# Designing an antibody against an ArsR family regulator

The target is an ArsR family transcriptional regulator from Pseudomonadota, or possibly one domain of it.

Target sequence: MKNIENLYKSASKAETKLKSLANSNRLMLLCLLQDAPKDVSSLVTASGLSQSVVSQHLAKLKEADVVTADKEGKSIIYKITDPVTLSILSSLYLAYCYPN

Starting antibody Fv: VH: EVKLEESGGGLVQPGGSMKLSCVASGFTSRPYNMNWVRQSPEKGLDWVAEILNFATLTVTHYAESVKGRFTISRDDSKNSVYLQMNNLRPEDTGIYYCTPRKYYFEYWGQGTLVTVSA VL: DVVMTQTPLSLPVSLGDQASISCRSSQSLLNKNGDTILHWFLQKPGQSPKLLIYKVSNRASGVPERFSGSGSGTDFTLKISRVEAEDLGVYFCSQIAQPPFTFGGGTKLEIK

Predicted starting complex, target first:
Amino acid sequence: MKNIENLYKSASKAETKLKSLANSNRLMLLCLLQDAPKDVSSLVTASGLSQSVVSQHLAKLKEADVVTADKEGKSIIYKITDPVTLSILSSLYLAYCYPN
Amino acid sequence: EVKLEESGGGLVQPGGSMKLSCVASGFTSRPYNMNWVRQSPEKGLDWVAEILNFATLTVTHYAESVKGRFTISRDDSKNSVYLQMNNLRPEDTGIYYCTPRKYYFEYWGQGTLVTVSA
Amino acid sequence: DVVMTQTPLSLPVSLGDQASISCRSSQSLLNKNGDTILHWFLQKPGQSPKLLIYKVSNRASGVPERFSGSGSGTDFTLKISRVEAEDLGVYFCSQIAQPPFTFGGGTKLEIK
Repeated sequence: MKNIENLYKSASKAETKLKSLANSNRLMLLCLLQDAPKDVSSLVTASGLSQSVVSQHLAKLKEADVVTADKEGKSIIYKITDPVTLSILSSLYLAYCYPN
Repeated sequence: EVKLEESGGGLVQPGGSMKLSCVASGFTSRPYNMNWVRQSPEKGLDWVAEILNFATLTVTHYAESVKGRFTISRDDSKNSVYLQMNNLRPEDTGIYYCTPRKYYFEYWGQGTLVTVSA
Repeated sequence: DVVMTQTPLSLPVSLGDQASISCRSSQSLLNKNGDTILHWFLQKPGQSPKLLIYKVSNRASGVPERFSGSGSGTDFTLKISRVEAEDLGVYFCSQIAQPPFTFGGGTKLEIK
């Protein structure tokens, strides 16, 4: 019983993480951040999404502890800091993109 | 200006070892899958190895003819890629190019000549 | 392994001629997105290869309009409408649809 209860707790945490990634716009932004840390204006330019859409998705990713935001001068720089997210992105790349 | 500079080639006897280096400048190598491609008159262009740009794990692919003998590695802090070649054979002779790839082989270095001969 | 077969091996031309180079793959070059991953490279004398055409028909940056690529399935063609001296060298097709990545044997474009 206790082992099953702990499994459900772990599954709930995993579900929350997977839900934070389950959006094509957020996955696109994460792919762009894999190349380098970026500010919002760079992500807008690279993604073609509006600033409000980009900011909304970054906030969701930050709340889920997928990315961090650091102030560098007047800019806020986002980067992926979650190793689990990086591993998931690598697996998705191998499944859907590689070798291109 | 994008530049790739291969080095470390030379003459080696069969069964010998050699390590090639490639240094990138004018761009950051981190977002690219890095590759070695070789060229000889007998075999033409012949893909050798690739190392993917993953941050948290190492994924490499090798041509069947070099598996178990060659090891590709990268050090993104130095914008560098390496090819360790062991148990070299005469058919490994050729010019070795370092080439980054996101979608296709965009940039090629000048190559470094490897000659495997008794 | 995907075998890439180029013809001809040597293509002598006069300046201003049209040139046509064939590349055939032993199997489909479609990737998971439905793109055909066939590329063309030019290696000028004394130089390393340089990308010329990507995904069958798209010219790389700086490539003149006289270069065109076409084809479908397993049969592909590179055409040069009016050959110039700077076009001389060896042309390679390549596939990156699946590892191992493979190249054609090359076509040497040279003056008659």

The site comprises helical residues C31, Q34, D35, P83, L86, S87, L89, S90 and Y93 to Y96, with loop residues A36, K38 and Y98 to N100. Antibody residues are marked heavy or light and numbered sequentially along each chain; unmarked residues are the target's.

No experiment underlies these structures or binding outcomes; all are computed. Each candidate is compared with the parent sequence, the best design so far.

## 1. Heavy P31V and Y103F

Heavy P31, in CDR-H1, rests against D35, and heavy Y103, in CDR-H3, against N100. What do heavy P31V and Y103F do?

Prediction: Affinity decreases sharply. The candidate has no reliable pose, so contacts cannot tell us whether the lost ring or the lost hydroxyl matters.

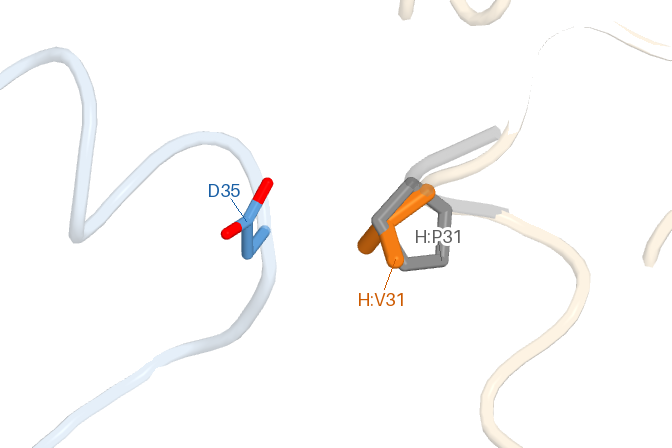
Heavy P31V near D35, overlaid on the parent pose, with the old side chain gray, the new orange and target residues blue. In every panel, a dashed line is a polar contact in that particular model; some don't hold up in repeat predictions, and the text doesn't count them.

## 2. Heavy P31F and R101V

Heavy P31 touches D35, while heavy R101, in CDR-H3, packs against target P99 and hydrogen-bonds to its backbone. How do heavy P31F and R101V fare?

Prediction: The pair is predicted to be severely damaging, and the pose is uncertain. Valine's side chain cannot donate arginine's hydrogen bond, but neither substitution is isolated.

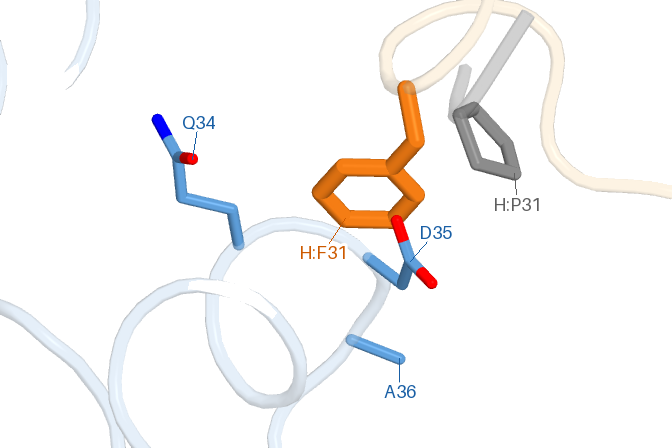
Heavy P31F near Q34, D35 and A36, overlaid on the parent pose.

## 3. Heavy P31I, F54Y and R101Y

Heavy F54, in CDR-H2, lies against S90, Y93 and L94; heavy P31 and R101 meet D35 and P99. What follows from heavy P31I, F54Y and R101Y?

Prediction: Affinity is far lower, again without a dependable pose. All three candidates replace heavy P31, suggesting that its rigidity shapes the loop, though each carries other substitutions.

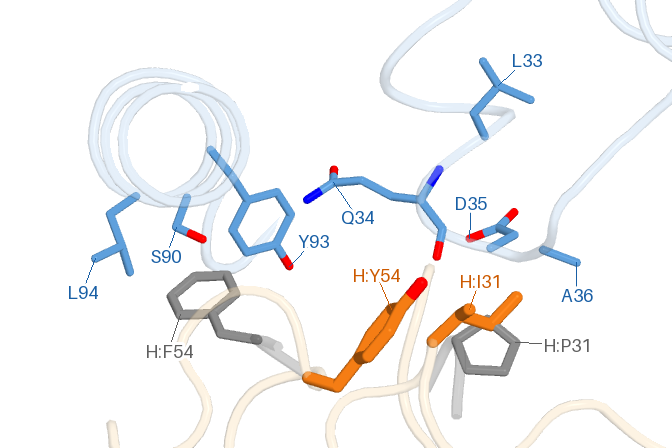
Heavy F54Y and P31I near D35, S90, Y93 and L94, overlaid on the parent pose.

## 4. Heavy Y32R and T56L, light I96T

Heavy Y32 has no stable contact. Heavy T56 touches P83 and L86 and hydrogen-bonds to S87, while light I96, in CDR-L3, grazes target P99. What about heavy Y32R and T56L with light I96T?

Prediction: The combination is predicted to be advantageous and becomes the parent sequence. Heavy R32 forms a salt bridge with D35 and packs against it and Y93. Heavy L56 lies against L86 and S87, its backbone bonding to S90, and the light T96 backbone bonds to N100. Heavy S29 also reaches D35 and K38, while heavy N33 loses its bond to Y93. Charge pairing and nonpolar packing plausibly help, but the credit cannot be divided.

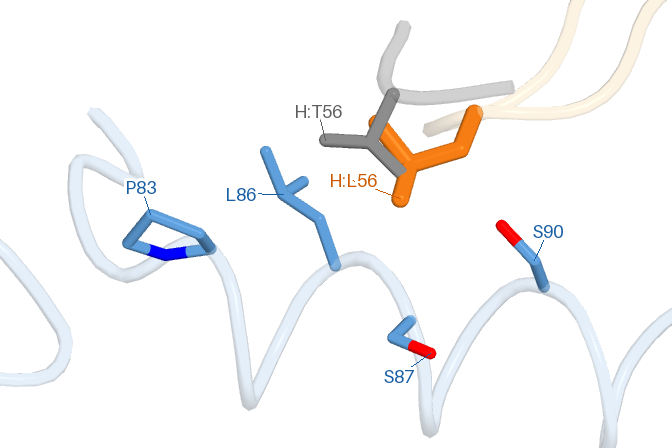
Heavy T56L beside P83, L86, S87 and S90.

## 5. Heavy R30Y and L56Q, light P99A

Heavy R30 shares a backbone hydrogen bond with D35, heavy L56 covers L86 and S87, and light P99 meets target P99. What happens with heavy R30Y and L56Q plus light P99A?

Prediction: A large decrease in affinity. Heavy Y30 loses steady contact, heavy Q56 touches P83 and L86 without the S90 bond, and light A99 only brushes Y98. The losses probably add up.

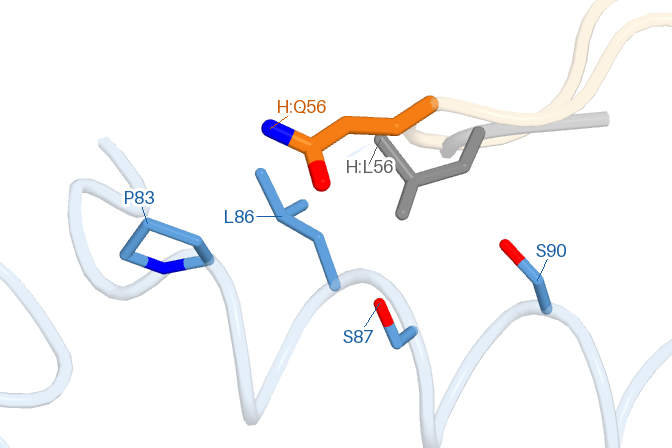
Heavy L56Q beside P83, L86, S87 and S90.

## 6. Heavy L57Y and light K32R

Heavy L57 packs against L94. Light K32, in CDR-L1, touches Y96 and bonds to the backbones of A95 and Y98. How do heavy L57Y and light K32R compare?

Prediction: Affinity is much lower. Light R32 preserves lysine's contacts, while heavy Y57 leaves L94 to pack against and hydrogen-bond with S90. Losing the leucine pairing may be costly, as may the bonds that heavy S29 and R30 give up.

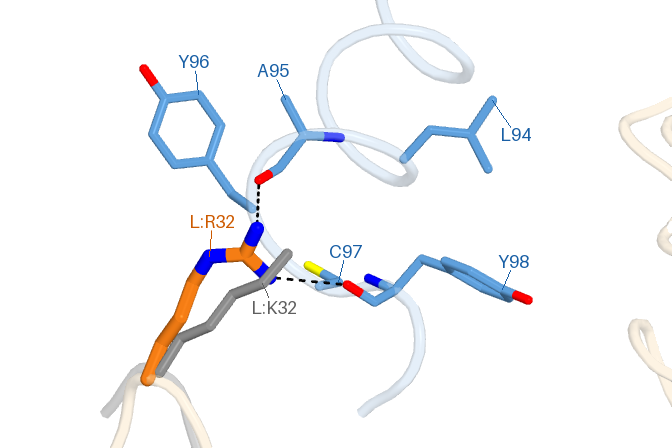
Light K32R beside target residues L94 to Y98.

## 7. Heavy R32H

Heavy R32 makes a salt bridge with D35 and leans on Y93. What does heavy R32H do?

Prediction: This substitution alone is predicted to be highly damaging. Histidine keeps no steady contact, probably because it is shorter and mostly uncharged, a poor partner for the D35 carboxylate.

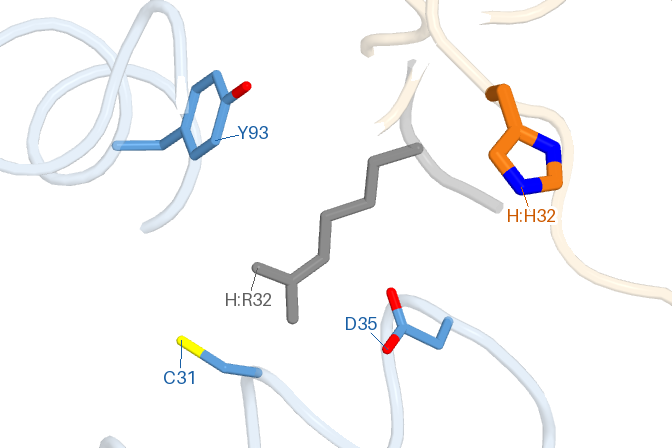
Heavy R32H beside C31, D35 and Y93.

## 8. Heavy L56A

Heavy L56 packs against L86 and S87, with a backbone bond to S90. What follows from heavy L56A?

Prediction: Affinity falls steeply. Alanine barely reaches S87, and the S90 bond disappears. Leucine's bulk likely both covers the helix surface and positions the loop's backbone.

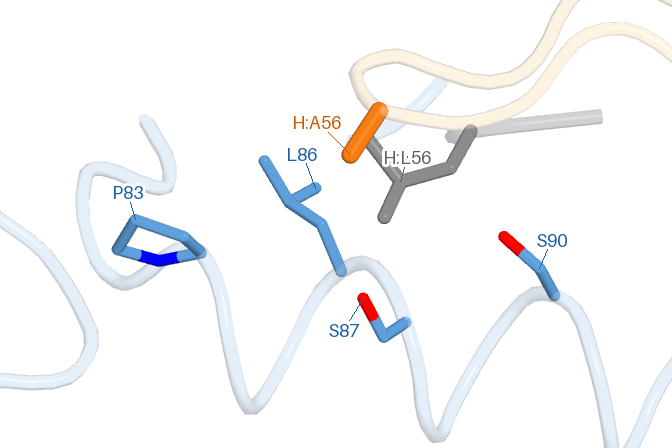
Heavy L56A beside P83, L86, S87 and S90.

## 9. Heavy R30N and L57Y

Heavy R30 bonds to the D35 backbone, and heavy L57 touches L94. How do heavy R30N and L57Y fare together?

Prediction: Affinity is lower. Heavy N30 has no lasting contact, and heavy Y57 merely skims S87, S90 and S91. Tyrosine again misses L94, hinting at a poor fit, although it is never tested alone.

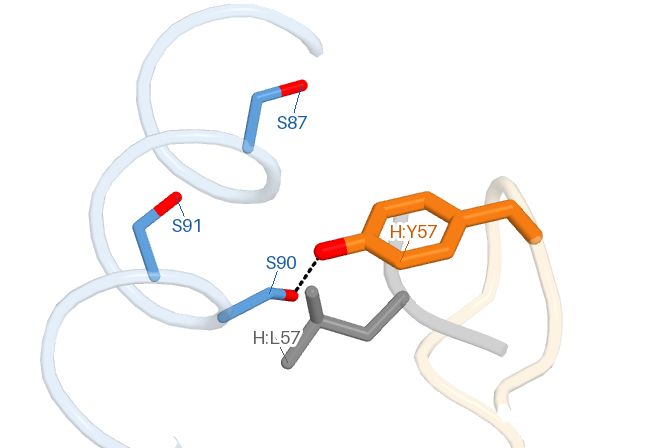
Heavy L57Y near S87, S90 and S91, with the parent overlaid on the new pose.

## 10. Heavy F54W, L56F and R101S

Heavy F54 now sits among C31, Q34, L89 and Y93. Heavy L56 covers L86 and S87, and heavy R101 bonds to the target P99 backbone. What about heavy F54W, L56F and R101S?

Prediction: The set is predicted to be tolerated, with affinity about unchanged, and the parent sequence stays. Heavy W54 adds a hydrogen bond to D35 and heavy F56 also reaches P83, but heavy S101 loses contact. Gains and losses may cancel.

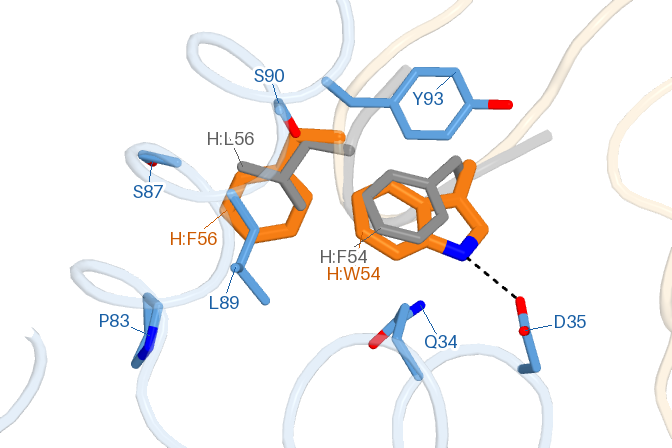
Heavy F54W and L56F beside Q34, D35, P83, S87, L89, S90 and Y93.

## 11. Heavy R30K, R32F and L57I

Heavy R30 and R32 both engage D35, and heavy L57 meets L94. What results from heavy R30K, R32F and L57I?

Prediction: Affinity decreases. Heavy I57 packs against S90 and L94, but heavy K30 only grazes D35 and heavy F32 makes no stable contact. The missing salt bridge is a likely contributor, given the histidine result.

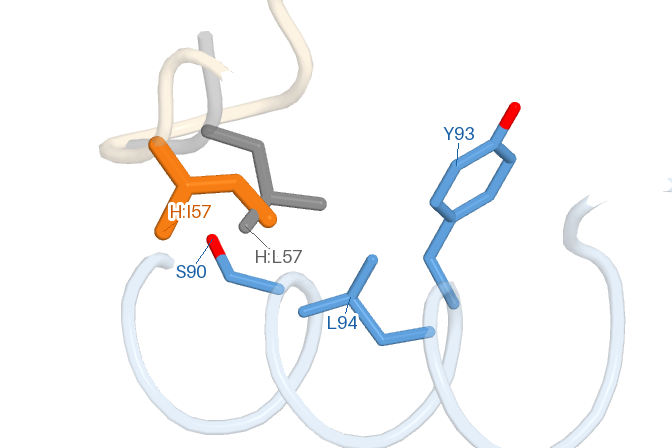
Heavy L57I beside S90, Y93 and L94.

## 12. Heavy V59F

Heavy V59, in CDR-H2, rests against Y98. What does heavy V59F change?

Prediction: The substitution is predicted to be damaging. Phenylalanine still touches Y98 and gains no partner, while heavy R32 stops packing against D35. These small changes do not clearly explain the result.

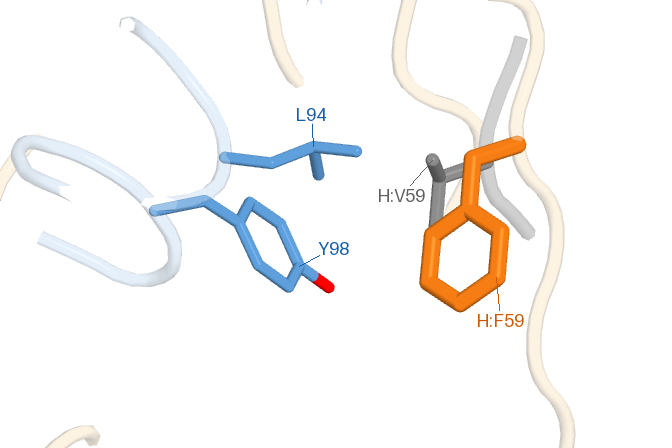
Heavy V59F beside L94 and Y98.

## 13. Heavy F54W

Heavy F54 contacts C31, Q34, L89 and Y93. What does heavy F54W do alone?

Prediction: Affinity increases, and this candidate becomes the parent sequence. Tryptophan retains those contacts and hydrogen-bonds to D35, while heavy L57 gains Y93. The indole probably suits a largely nonpolar pocket with an acid at its rim. By comparison, heavy L56F and R101S together appear to cancel this benefit in candidate 10.

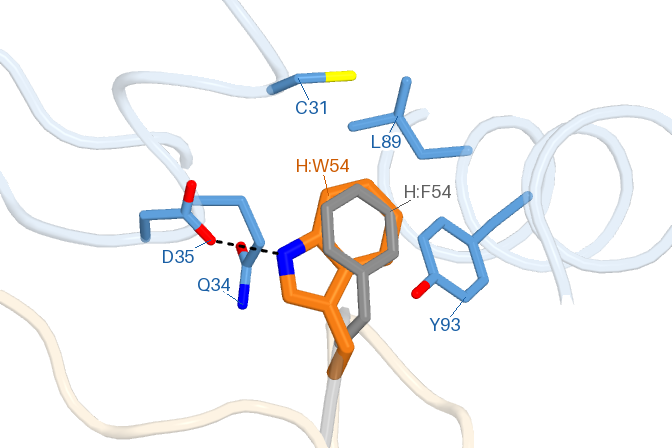
Heavy F54W among C31, Q34, D35, L89 and Y93.

## 14. Heavy S29D and light P99Y

Heavy S29, in CDR-H1, touches D35, and light P99 touches target P99. How do heavy S29D and light P99Y fare?

Prediction: Affinity is higher, and both substitutions enter the parent sequence. Heavy D29 forms a salt bridge with K38 despite lying near the like-charged D35, and light Y99 packs against target P99. The bridge and the larger ring may outweigh that repulsion and the lost bond from heavy E50 to Y98, but neither substitution is isolated.

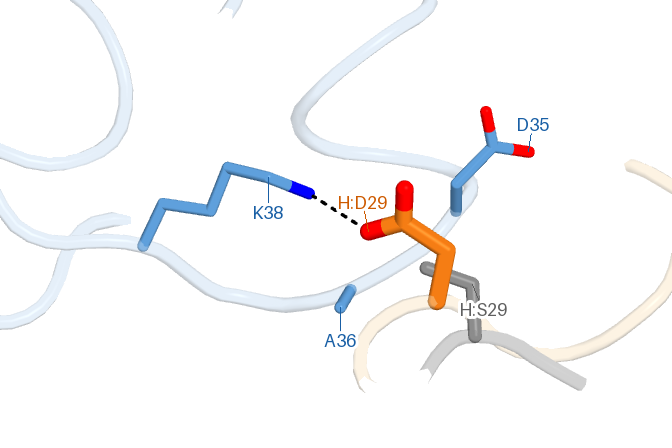
Heavy S29D beside D35, A36 and K38.

## 15. Heavy R32I

Heavy R32 pairs with D35 and packs against Y93. What follows from heavy R32I?

Prediction: Affinity decreases, so the parent sequence stays. Isoleucine scarcely touches either residue, and heavy R30 loses its bond to D35. Like histidine and phenylalanine, it seems to lack the necessary reach and charge.

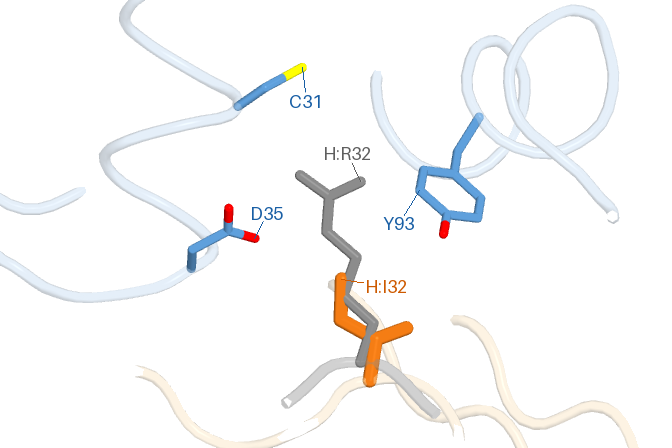
Heavy R32I beside C31, D35 and Y93.

## What the target asks of a binder

Candidate 14 is the best overall, carrying heavy S29D, Y32R, F54W and T56L with light I96T and P99Y. Its modelled interface is confident, and its predicted affinity is far higher than the starting antibody's.

Final sequence: VH: EVKLEESGGGLVQPGGSMKLSCVASGFTDRPRNMNWVRQSPEKGLDWVAEILNWALLTVTHYAESVKGRFTISRDDSKNSVYLQMNNLRPEDTGIYYCTPRKYYFEYWGQGTLVTVSA VL: DVVMTQTPLSLPVSLGDQASISCRSSQSLLNKNGDTILHWFLQKPGQSPKLLIYKVSNRASGVPERFSGSGSGTDFTLKISRVEAEDLGVYFCSQTAQYPFTFGGGTKLEIK

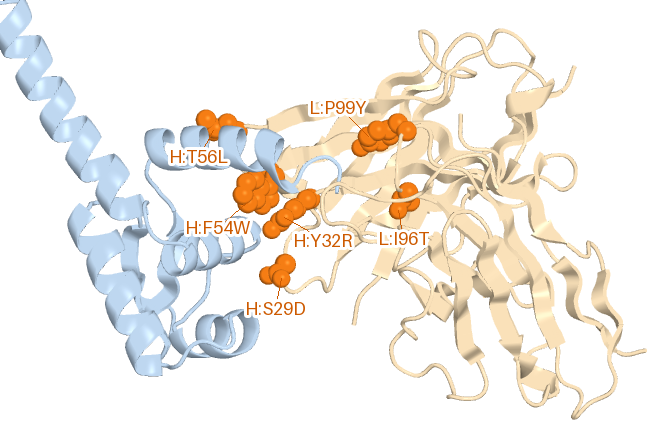
The final complex, with the target pale blue, the antibody pale orange and side chains that differ from the start as orange spheres.

The predictions favor a long, positive arginine at heavy 32 for D35, tryptophan at heavy 54 for the pocket beside it, and a substantial nonpolar side chain such as leucine at heavy 56 for L86 and S87. With less direct support, they favor aspartate at heavy 29 for K38 and leucine at heavy 57 for Y93 and L94. The target's tail is held by hydrogen bonds from heavy H61 and R101 and light K32 and T96, with light Y99 against its proline.

They argue against histidine or hydrophobic residues at heavy 32, alanine at heavy 56 and phenylalanine at heavy 59. Replacing heavy R30 or P31, or placing tyrosine at heavy 57, also looks unfavorable, though that evidence comes only from combined substitutions.